Shaping a nanobody against phosphoribosyl-AMP cyclohydrolase

The surface this nanobody covers on phosphoribosyl-AMP cyclohydrolase from Candidatus Vidania fulgoroideae is made mostly of loops, bordered by helix and strand residues. Every structure and effect described here comes from comparing computed models, and nothing is measured.

The target sequence is MILRKFFWKKKIIPCIIKNNGRVIMQAWINKYCFFKTIYYNIIHFWSRSRKKIWIKGSTSLNFQIVKSISIDCDNDTFLINVKQINNICCHFIKKSCFNEIYKKNN

The starting nanobody is EVQLVESGGGLVQPGGSLRLSCAASGGTLSNSNMGWFRQAPGKEREFVAAIIKVSGFPAYADSVKGRFTISADNSKNTAYLQMNSLKPEDTAVYYCAKQRSSDNLDWGQGTLVTVSS

The predicted pose of the binder on its target:
């Protein structure tokens, strides 16, 4: 059963978004957004700063379509596998919102 | 290059209904994502609803869920937005848009919806 109430004793849960085996972004989700995500099969995030729901890709129509949702072993982080429409996370064809800032070696 | 023409806007009382249409020419509406946006005076344009081509599922802004329904008739190359239980805050110019490429949209000219007693 994936919809247990005790997941939500805290108000928001971080989620890691994966597309084609690659982590592309991290965001936050509350109980309401989670059920909207399941019901509509597209990701609904919670904006901590704006205190409102937002749908990734709604301004460009490049939505994130849910393939699967997993929770980590201590039940405090979601991993969500998506199909990112047009594989665009920022400008041009970028596959992830993460930028390398340190690499061991040289 | 797809031309989009909205129609169906008008003046309606709170609680009323309107159906907007978005007719496409010069290309096929259903071959990419399309959606409805709205802009009230002095506000930024905001997302209202979309049809997601790959899944066929609709997407809705939270402010309109349960009241608005997006649909399409591919044989008529036309999309619709059924707006029920209208509120004064729904007053805006409504635009339809279609993806032309991954970062470009084709836009219609807009149709005005006014919800007022």
């Amino acid at each position: 059963m994936i919809l247990r109430k005790f997941f939500w004793k805290k108000k928001i849960i971080p989620c890691i978004i994966k597309n084609n085996g690659r982590v592309i972004m991290q965001a936050w989700i509350n109980k309401y957004c989670f059920f909207k995500t399941i019901y509509y099969n597209i990701i609904h995030f919670w904006s901590r700063s704006r205190k409102k729901i937002w749908i990734k890709g709604s301004t460009s129509l490049n939505f994130q379509i849910v393939k699967s949702i997993s929770i980590d072993c201590d039940n405090d982080t979601f991993l969500i596998n998506v199909k990112q429409i047009n594989n665009i996370c920022c400008h041009f064809i970028k596959k992830s919102c993460f930028n390398e800032i340190y690499k061991k070696n040289n | 290059e797809v031309q989009l023409v909205e129609s169906g806007g008008g003046l309606v009382q709170p609680g009323g209904s309107l159906r907007l249409s978005c007719a496409a020419s010069g290309g096929t509406l259903s071959n990419s994502n399309m959606g409805w946006f709205r802009q009230a005076p002095g506000k930024e344009r905001e997302f209202v609803a979309a049809i997601i081509k790959v899944s066929g599922f609709p997407a809705y802004a939270d402010s309109v869920k349960g009241r608005f329904t997006i649909s399409a008739d591919n044989s008529k190359n036309t999309a619709y937005l059924q707006m029920n239980s209208l509120k004064p805050e729904d007053t805006a110019v409504y635009y339809c848009a279609k993806q032309r490429s991954s970062d470009n949209l084709d836009w219609g000219q807009g149709t005005l919806v006014t919800v007022s007693s």

Numbering runs sequentially along each chain rather than following an antibody scheme. Every swap is in the binder, and each mutant is compared with the working design, the best one so far.

What happens with Asn33→Tyr in CDR1 and Leu105→Tyr in CDR3? Predicted affinity is far lower, and the model cannot place the mutant reliably. Both original residues rest against the target's Leu61, and Asn33 also hydrogen-bonds to its backbone. Aromatic rings may be too bulky here.

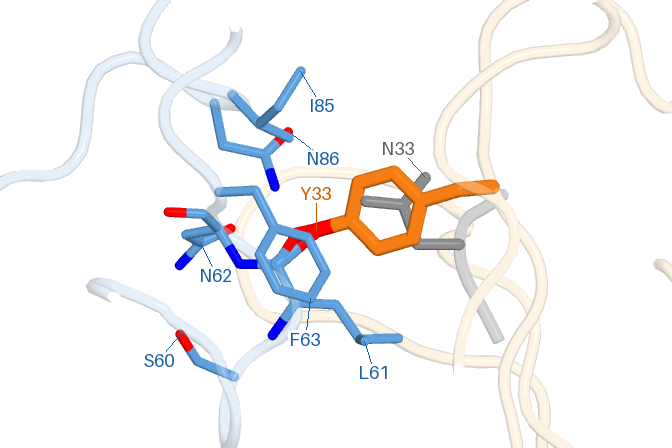
Asn33→Tyr near target Leu61 and Asn62, with the old side chain gray, the new one orange and target residues blue. Here and below, any dashes link polar atoms that lie close in one sampled model; the description keeps to bonds found in a majority of the models.

How do Ala50→Val and Ile52→Tyr, both in CDR2, fare? They are expected to hurt greatly, and no dependable pose emerges. Ala50 sits against the target's Phe63, while Ile52 meets target Ile42, Phe63 and Ile65. Enlarging both could crowd this hydrophobic patch.

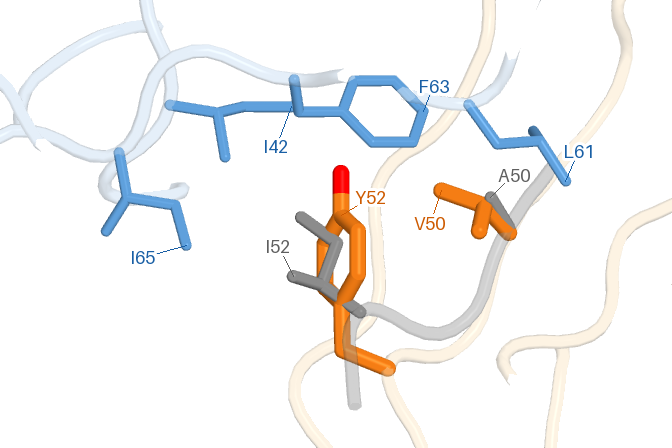
Ile52→Tyr and Ala50→Val, laid onto the earlier pose, with target Ile42, Phe63 and Ile65.

What about Phe57→His in CDR2 with Leu105→Ser? The calculation strongly disfavors the pair and leaves its placement uncertain. Phe57 lay against the target's Asn41, and Leu105 against Leu61. Both replacements are more polar, and serine probably leaves Leu61 less covered.

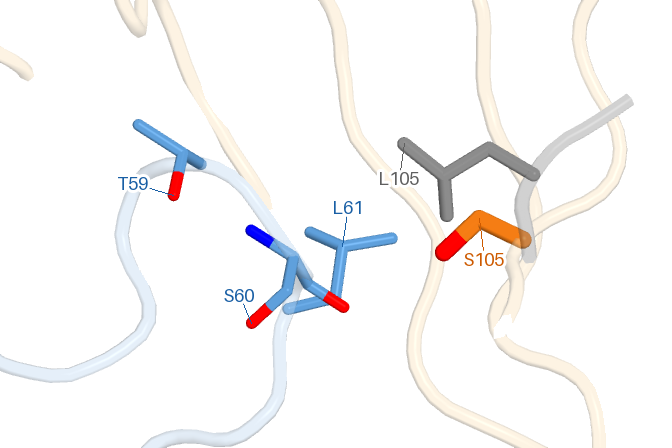
Leu105→Ser beside target Thr59, Ser60 and Leu61.

Can the binder take Asn33→Arg with Ala50→Gly? This mutant is predicted to destabilize the complex severely, with no trustworthy arrangement found. Arginine may not reproduce asparagine's short reach to the backbone of target Leu61, and glycine removes the methyl group that met Phe63.

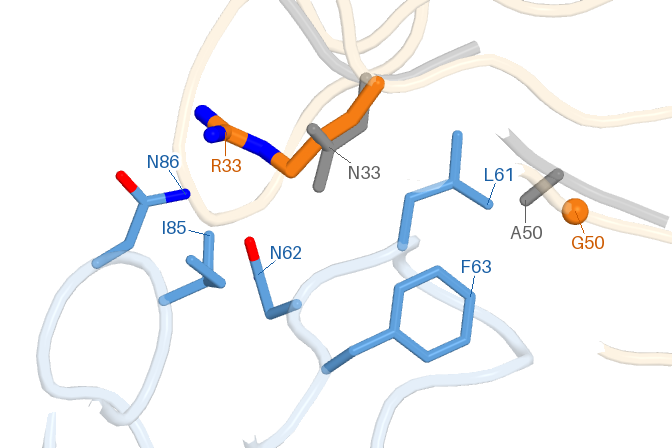
Asn33→Arg and Ala50→Gly near target Leu61 and Phe63.

What follows from Val54→Leu in CDR2 and Leu105→Ala? The result is computed to be very unfavorable, and the pose is unresolved. Val54 only grazed the target's Ile65, Lys83 and Ile85, so reduced cover for target Leu61 is the more tempting explanation, though the swaps cannot be separated.

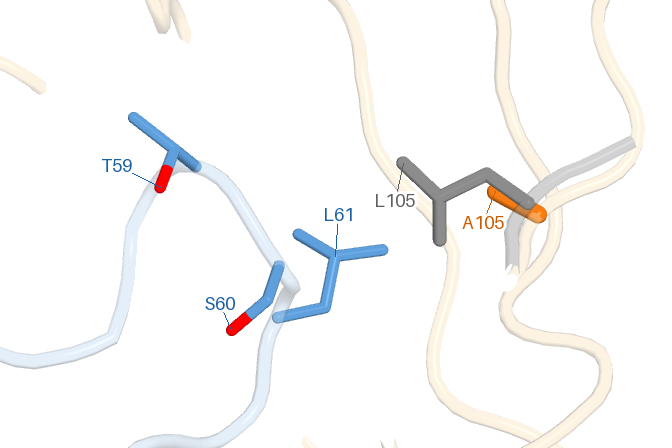
Leu105→Ala, laid onto the earlier pose, beside target Ser60 and Leu61.

Suppose Ile52→Met accompanies Gln99→Val in CDR3? Predicted affinity drops sharply, without a credible binding geometry. Gln99 hydrogen-bonded to the target's Asn62 and to the backbone of Ser60 and Leu61, which valine's side chain cannot do. Flexible methionine may also fit the hydrophobic patch differently.

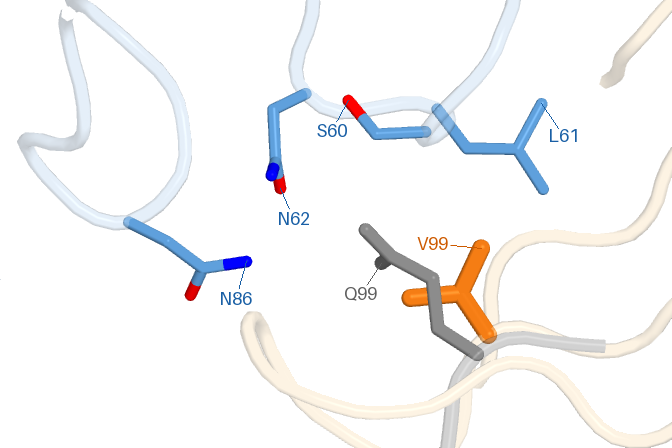
Gln99→Val, laid onto the earlier pose, with target Ser60, Leu61 and Asn62.

Where do Asn33→Asp and Phe57→Leu lead? They are expected to hurt badly, and the model settles on no clear pose. Aspartate resembles asparagine in shape but cannot donate a hydrogen bond, which may matter beside the backbone of target Leu61. Leucine meanwhile replaces the ring that touched Asn41.

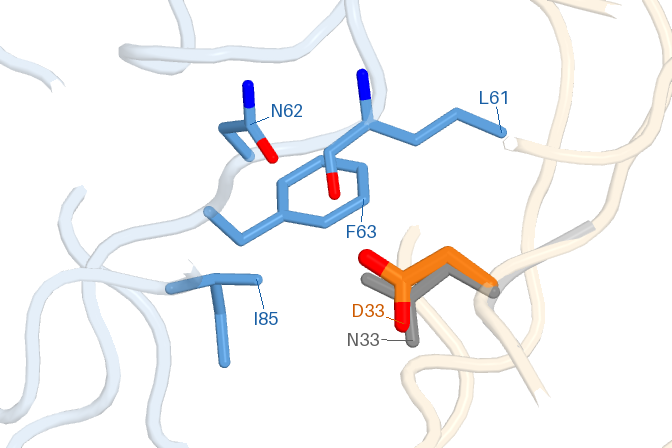
Asn33→Asp, laid onto the earlier pose, near target Leu61 and Asn62.

And if Phe57→Leu is paired with Pro58→Tyr in CDR2? Predicted affinity is higher, and both swaps enter the working design. Leu57 keeps the contact with target Asn41 and adds Ile42, a natural partner for an aliphatic side chain. Tyr58 only brushes target Tyr40 and Ile42, and the binder's Ile52 loses touch with Ile65. Neither swap can claim the gain alone, but the result points to Asp33 as the previous mutant's likelier problem.

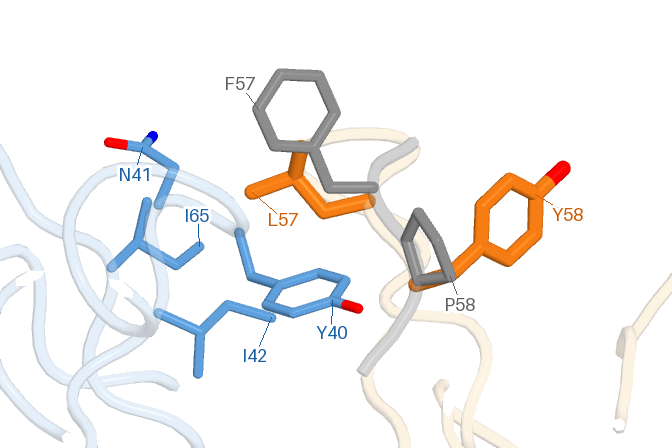
Phe57→Leu and Pro58→Tyr beside target Tyr40, Asn41 and Ile42.

What do Ala50→Val and Leu57→Asp do to this design? The calculation disfavors them heavily. Val50 reaches target Leu61 as well as Phe63, and Asp57 hydrogen-bonds to Asn41 but gives up Ile42. Other contacts shift, with the binder's Ala59 leaving Phe63. A charge beside a hydrophobic patch, or crowding by valine, may outweigh the new bond.

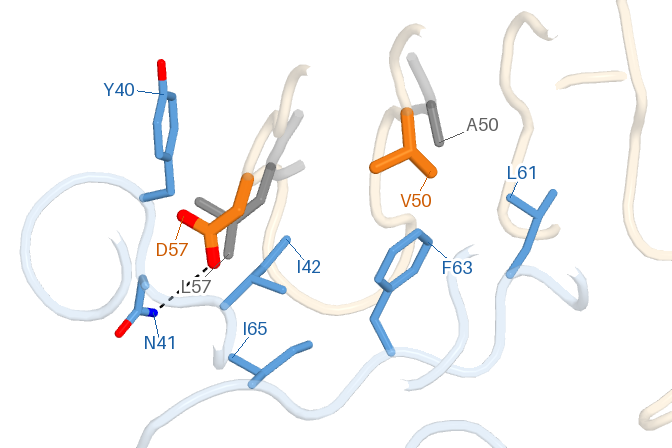
Leu57→Asp and Ala50→Val with target Asn41, Ile42, Leu61 and Phe63.

How does the model judge Ala50→Phe with Ala97→Ile in CDR3? It predicts a strongly destabilized complex and offers no reliable pose. The alanines lay against target Phe63 and just within reach of Leu61, respectively. There may be no room for much larger groups.

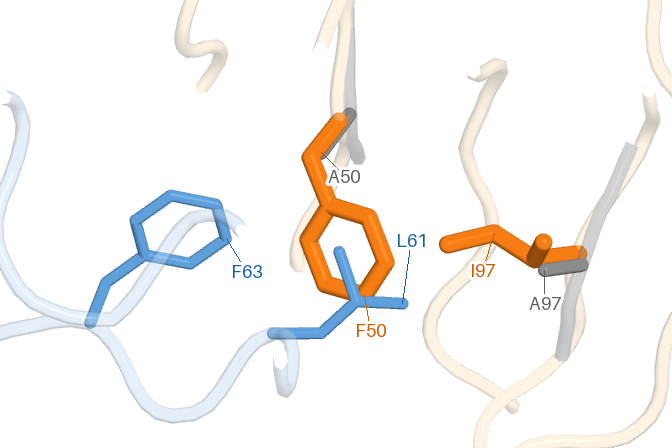
Ala50→Phe and Ala97→Ile, laid onto the earlier pose, with target Leu61 and Phe63.

What is the effect of Leu57→Val with Ala59→Met in CDR2? Predicted affinity is lower. Met59 extends beyond target Phe63 to Tyr40, Ile42 and Ile55, but the shorter Val57 trades Asn41 and Ile42 for Tyr40. The binder's Gln99 also loses its bond to the Ser60 backbone. Added contacts apparently do not repay those displaced.

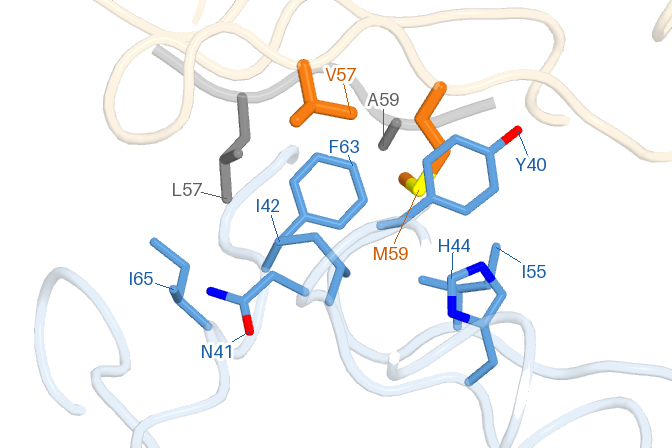
Ala59→Met and Leu57→Val among target Tyr40, Ile42, Ile55 and Phe63.

What comes of Ile52→Leu with Ser55→Tyr in CDR2? The pair is computed to be favorable and is carried into the working design. Leu52 keeps target Ile42 and Phe63 and regains Ile65, while Tyr55 lies against Ile65, which serine scarcely reached. The binder's Leu57 now meets Ile65 too, and its Tyr60 meets target Tyr40. Fuller burial of the strand residue Ile65 plausibly explains the gain.

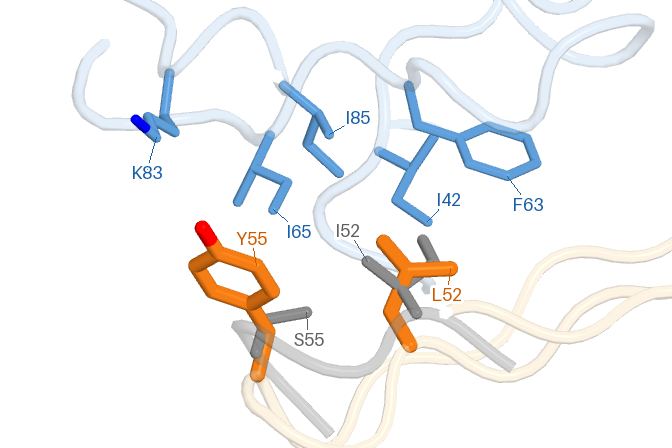
Ile52→Leu and Ser55→Tyr with target Ile42, Phe63 and Ile65.

How do Leu57→Tyr and Gln99→Lys compare? They are expected to hurt. Tyr57 still meets target Asn41, Ile42 and Ile65, and Lys99 keeps glutamine's bonds to Ser60 and Asn62. The binder's Ser102 slips away from target Ile88, but the contacts otherwise explain little. Partly burying lysine's charge could be costly.

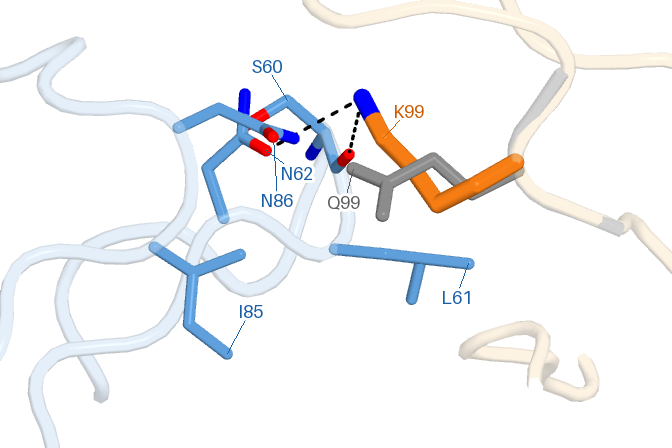
Gln99→Lys beside target Ser60, Leu61 and Asn62.

What changes with Ser102→Pro and Asp103→Lys in CDR3? Predicted affinity is about the same, so the working design stands. Pro102 preserves the backbone hydrogen bond to target Asn62 and the contact with Asn86, but loses Ile88. Lys103 reaches target Phe92, where aspartate had no steady partner.

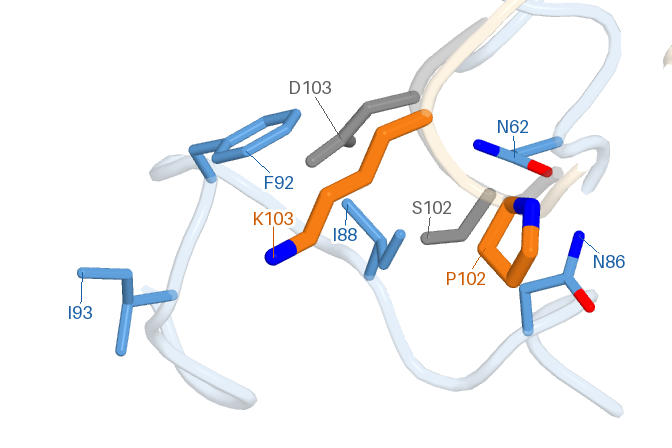
Ser102→Pro and Asp103→Lys near target Asn62, Asn86, Ile88 and Phe92.

What if Asp103→Lys comes with Ser101→Gly in CDR3? The calculation is essentially indifferent, and neither is kept. Neither original residue held a steady contact, and Gly101 and Lys103 merely skim target Asn86 and Ile88, respectively.

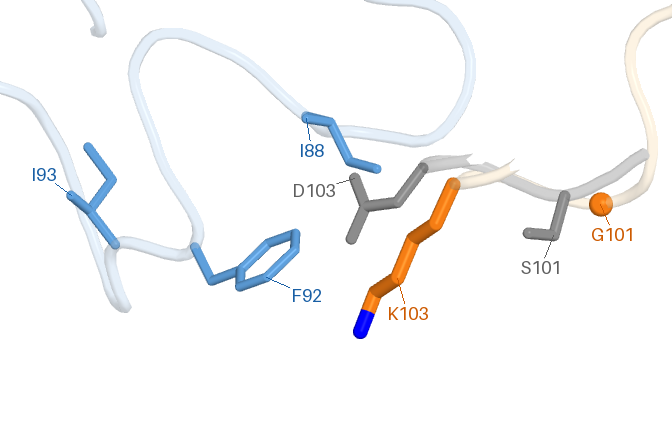
Asp103→Lys and Ser101→Gly near target Ile88, Phe92 and Ile93.

And Asp103→Lys with Asn31→Ser in CDR1? This is computed to be neutral and is not adopted. Binder position 31 stays clear of the target, while Lys103 now rests on target Ile93. Its changing partners suggest a mobile side chain at the rim.

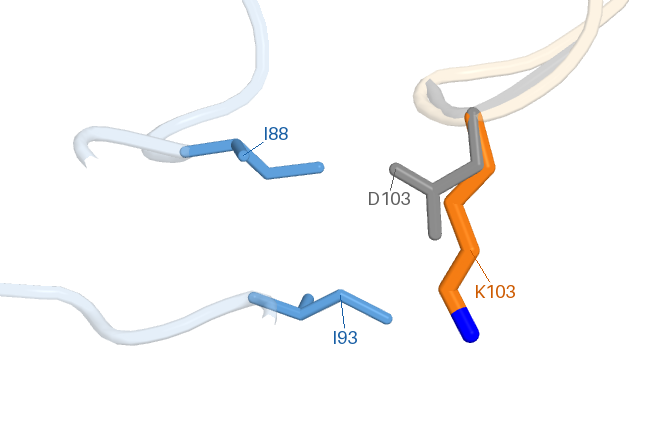
Asp103→Lys beside target Ile88 and Ile93.

How does Leu57→Phe with Tyr58→Asp turn out? Predicted affinity is much lower. Phe57 retains target Asn41 and Ile42 but loses Ile65, and Asp58 has no steady partner. The binder's Leu52 also leaves Ile65, and its Asn33 loses the bond to the Leu61 backbone. New hydrogen bonds form elsewhere but seem not to compensate.

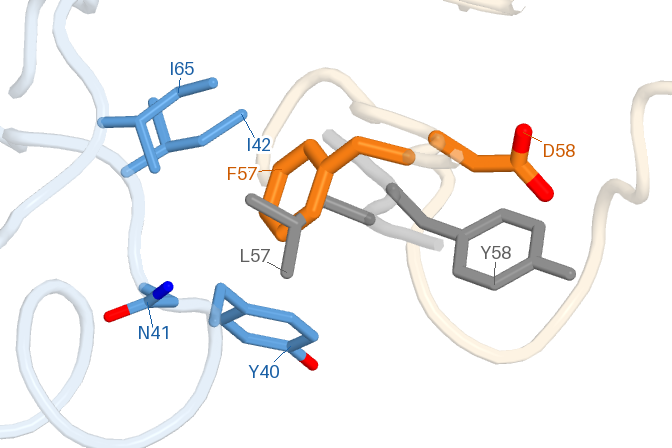
Leu57→Phe and Tyr58→Asp with target Tyr40, Asn41, Ile42 and Ile65.

What results from Leu52→Glu and Tyr55→Gly? They are computed to be highly unfavorable. Glu52 keeps leucine's neighbors and adds target Ile85, but this puts a carboxylate among hydrophobic side chains, probably at a high cost in lost hydration. Gly55 leaves target Ile65 almost untouched.

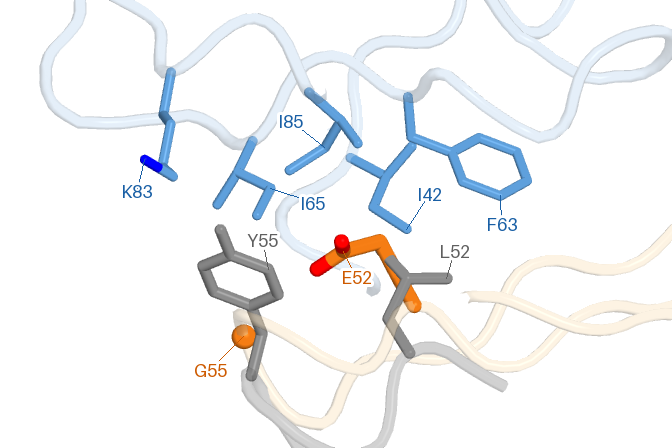
Leu52→Glu and Tyr55→Gly among target Ile42, Phe63, Ile65 and Ile85.

What of Met34→Val in CDR1 with Ala50→Phe? The pair is expected to hurt severely, and its placement is doubtful. Met34 made only glancing contact with target Leu61. Phe50 again appears in a mutant without a clear pose, consistent with crowding at target Phe63.

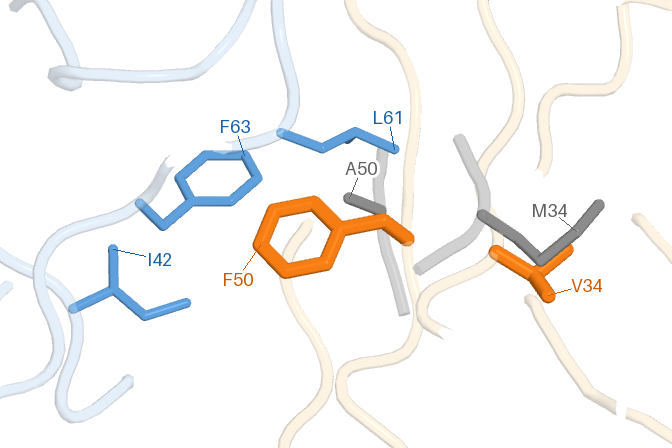
Ala50→Phe and Met34→Val, laid onto the earlier pose, near target Leu61 and Phe63.

The best design overall carries Ile52→Leu, Ser55→Tyr, Phe57→Leu and Pro58→Tyr. Its predicted affinity is far higher than the starting nanobody's, though the modelled interface is only moderately certain.

Its sequence is EVQLVESGGGLVQPGGSLRLSCAASGGTLSNSNMGWFRQAPGKEREFVAAILKVYGLYAYADSVKGRFTISADNSKNTAYLQMNSLKPEDTAVYYCAKQRSSDNLDWGQGTLVTVSS

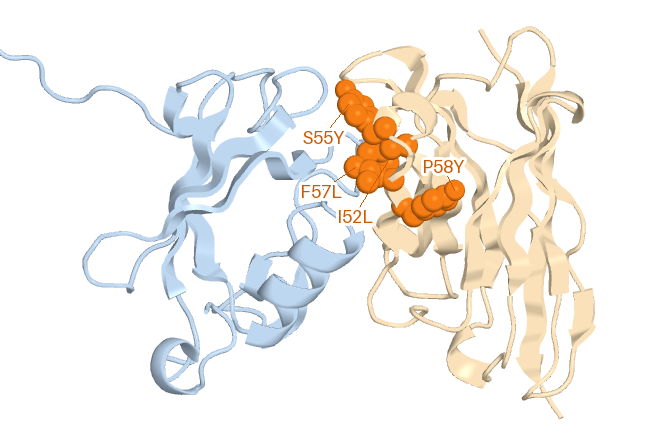
The final complex, with the target pale blue, the binder pale orange and the side chains that differ from the start as orange spheres.

Because the swaps came in pairs, preferences at single positions remain inferences. The predictions favor hydrophobic cover over the target's Ile42, Phe63 and Ile65, supplied by leucines at binder positions 52 and 57 and tyrosine at 55, with Tyr58 alongside and small alanines at 50 and 59. At the target's Ser60 to Asn62 loop, they favor keeping the binder's neutral amides Asn33 and Gln99 for hydrogen bonding, and Leu105 against target Leu61.

The binder's framework completes the modelled interface: Phe37 and Phe47 lie along the same target loop, Tyr60 meets target Tyr40, and Asp62 bonds to target Tyr32 and Lys36. Binder positions 31 and 101 to 103 appear tolerant but offer no computed gain. The predictions argue against charge at binder positions 33, 52, 57, 58 and 99, extra bulk at 50, and shrinking Leu105, and they show that added contacts need not pay when the chemistry is mismatched.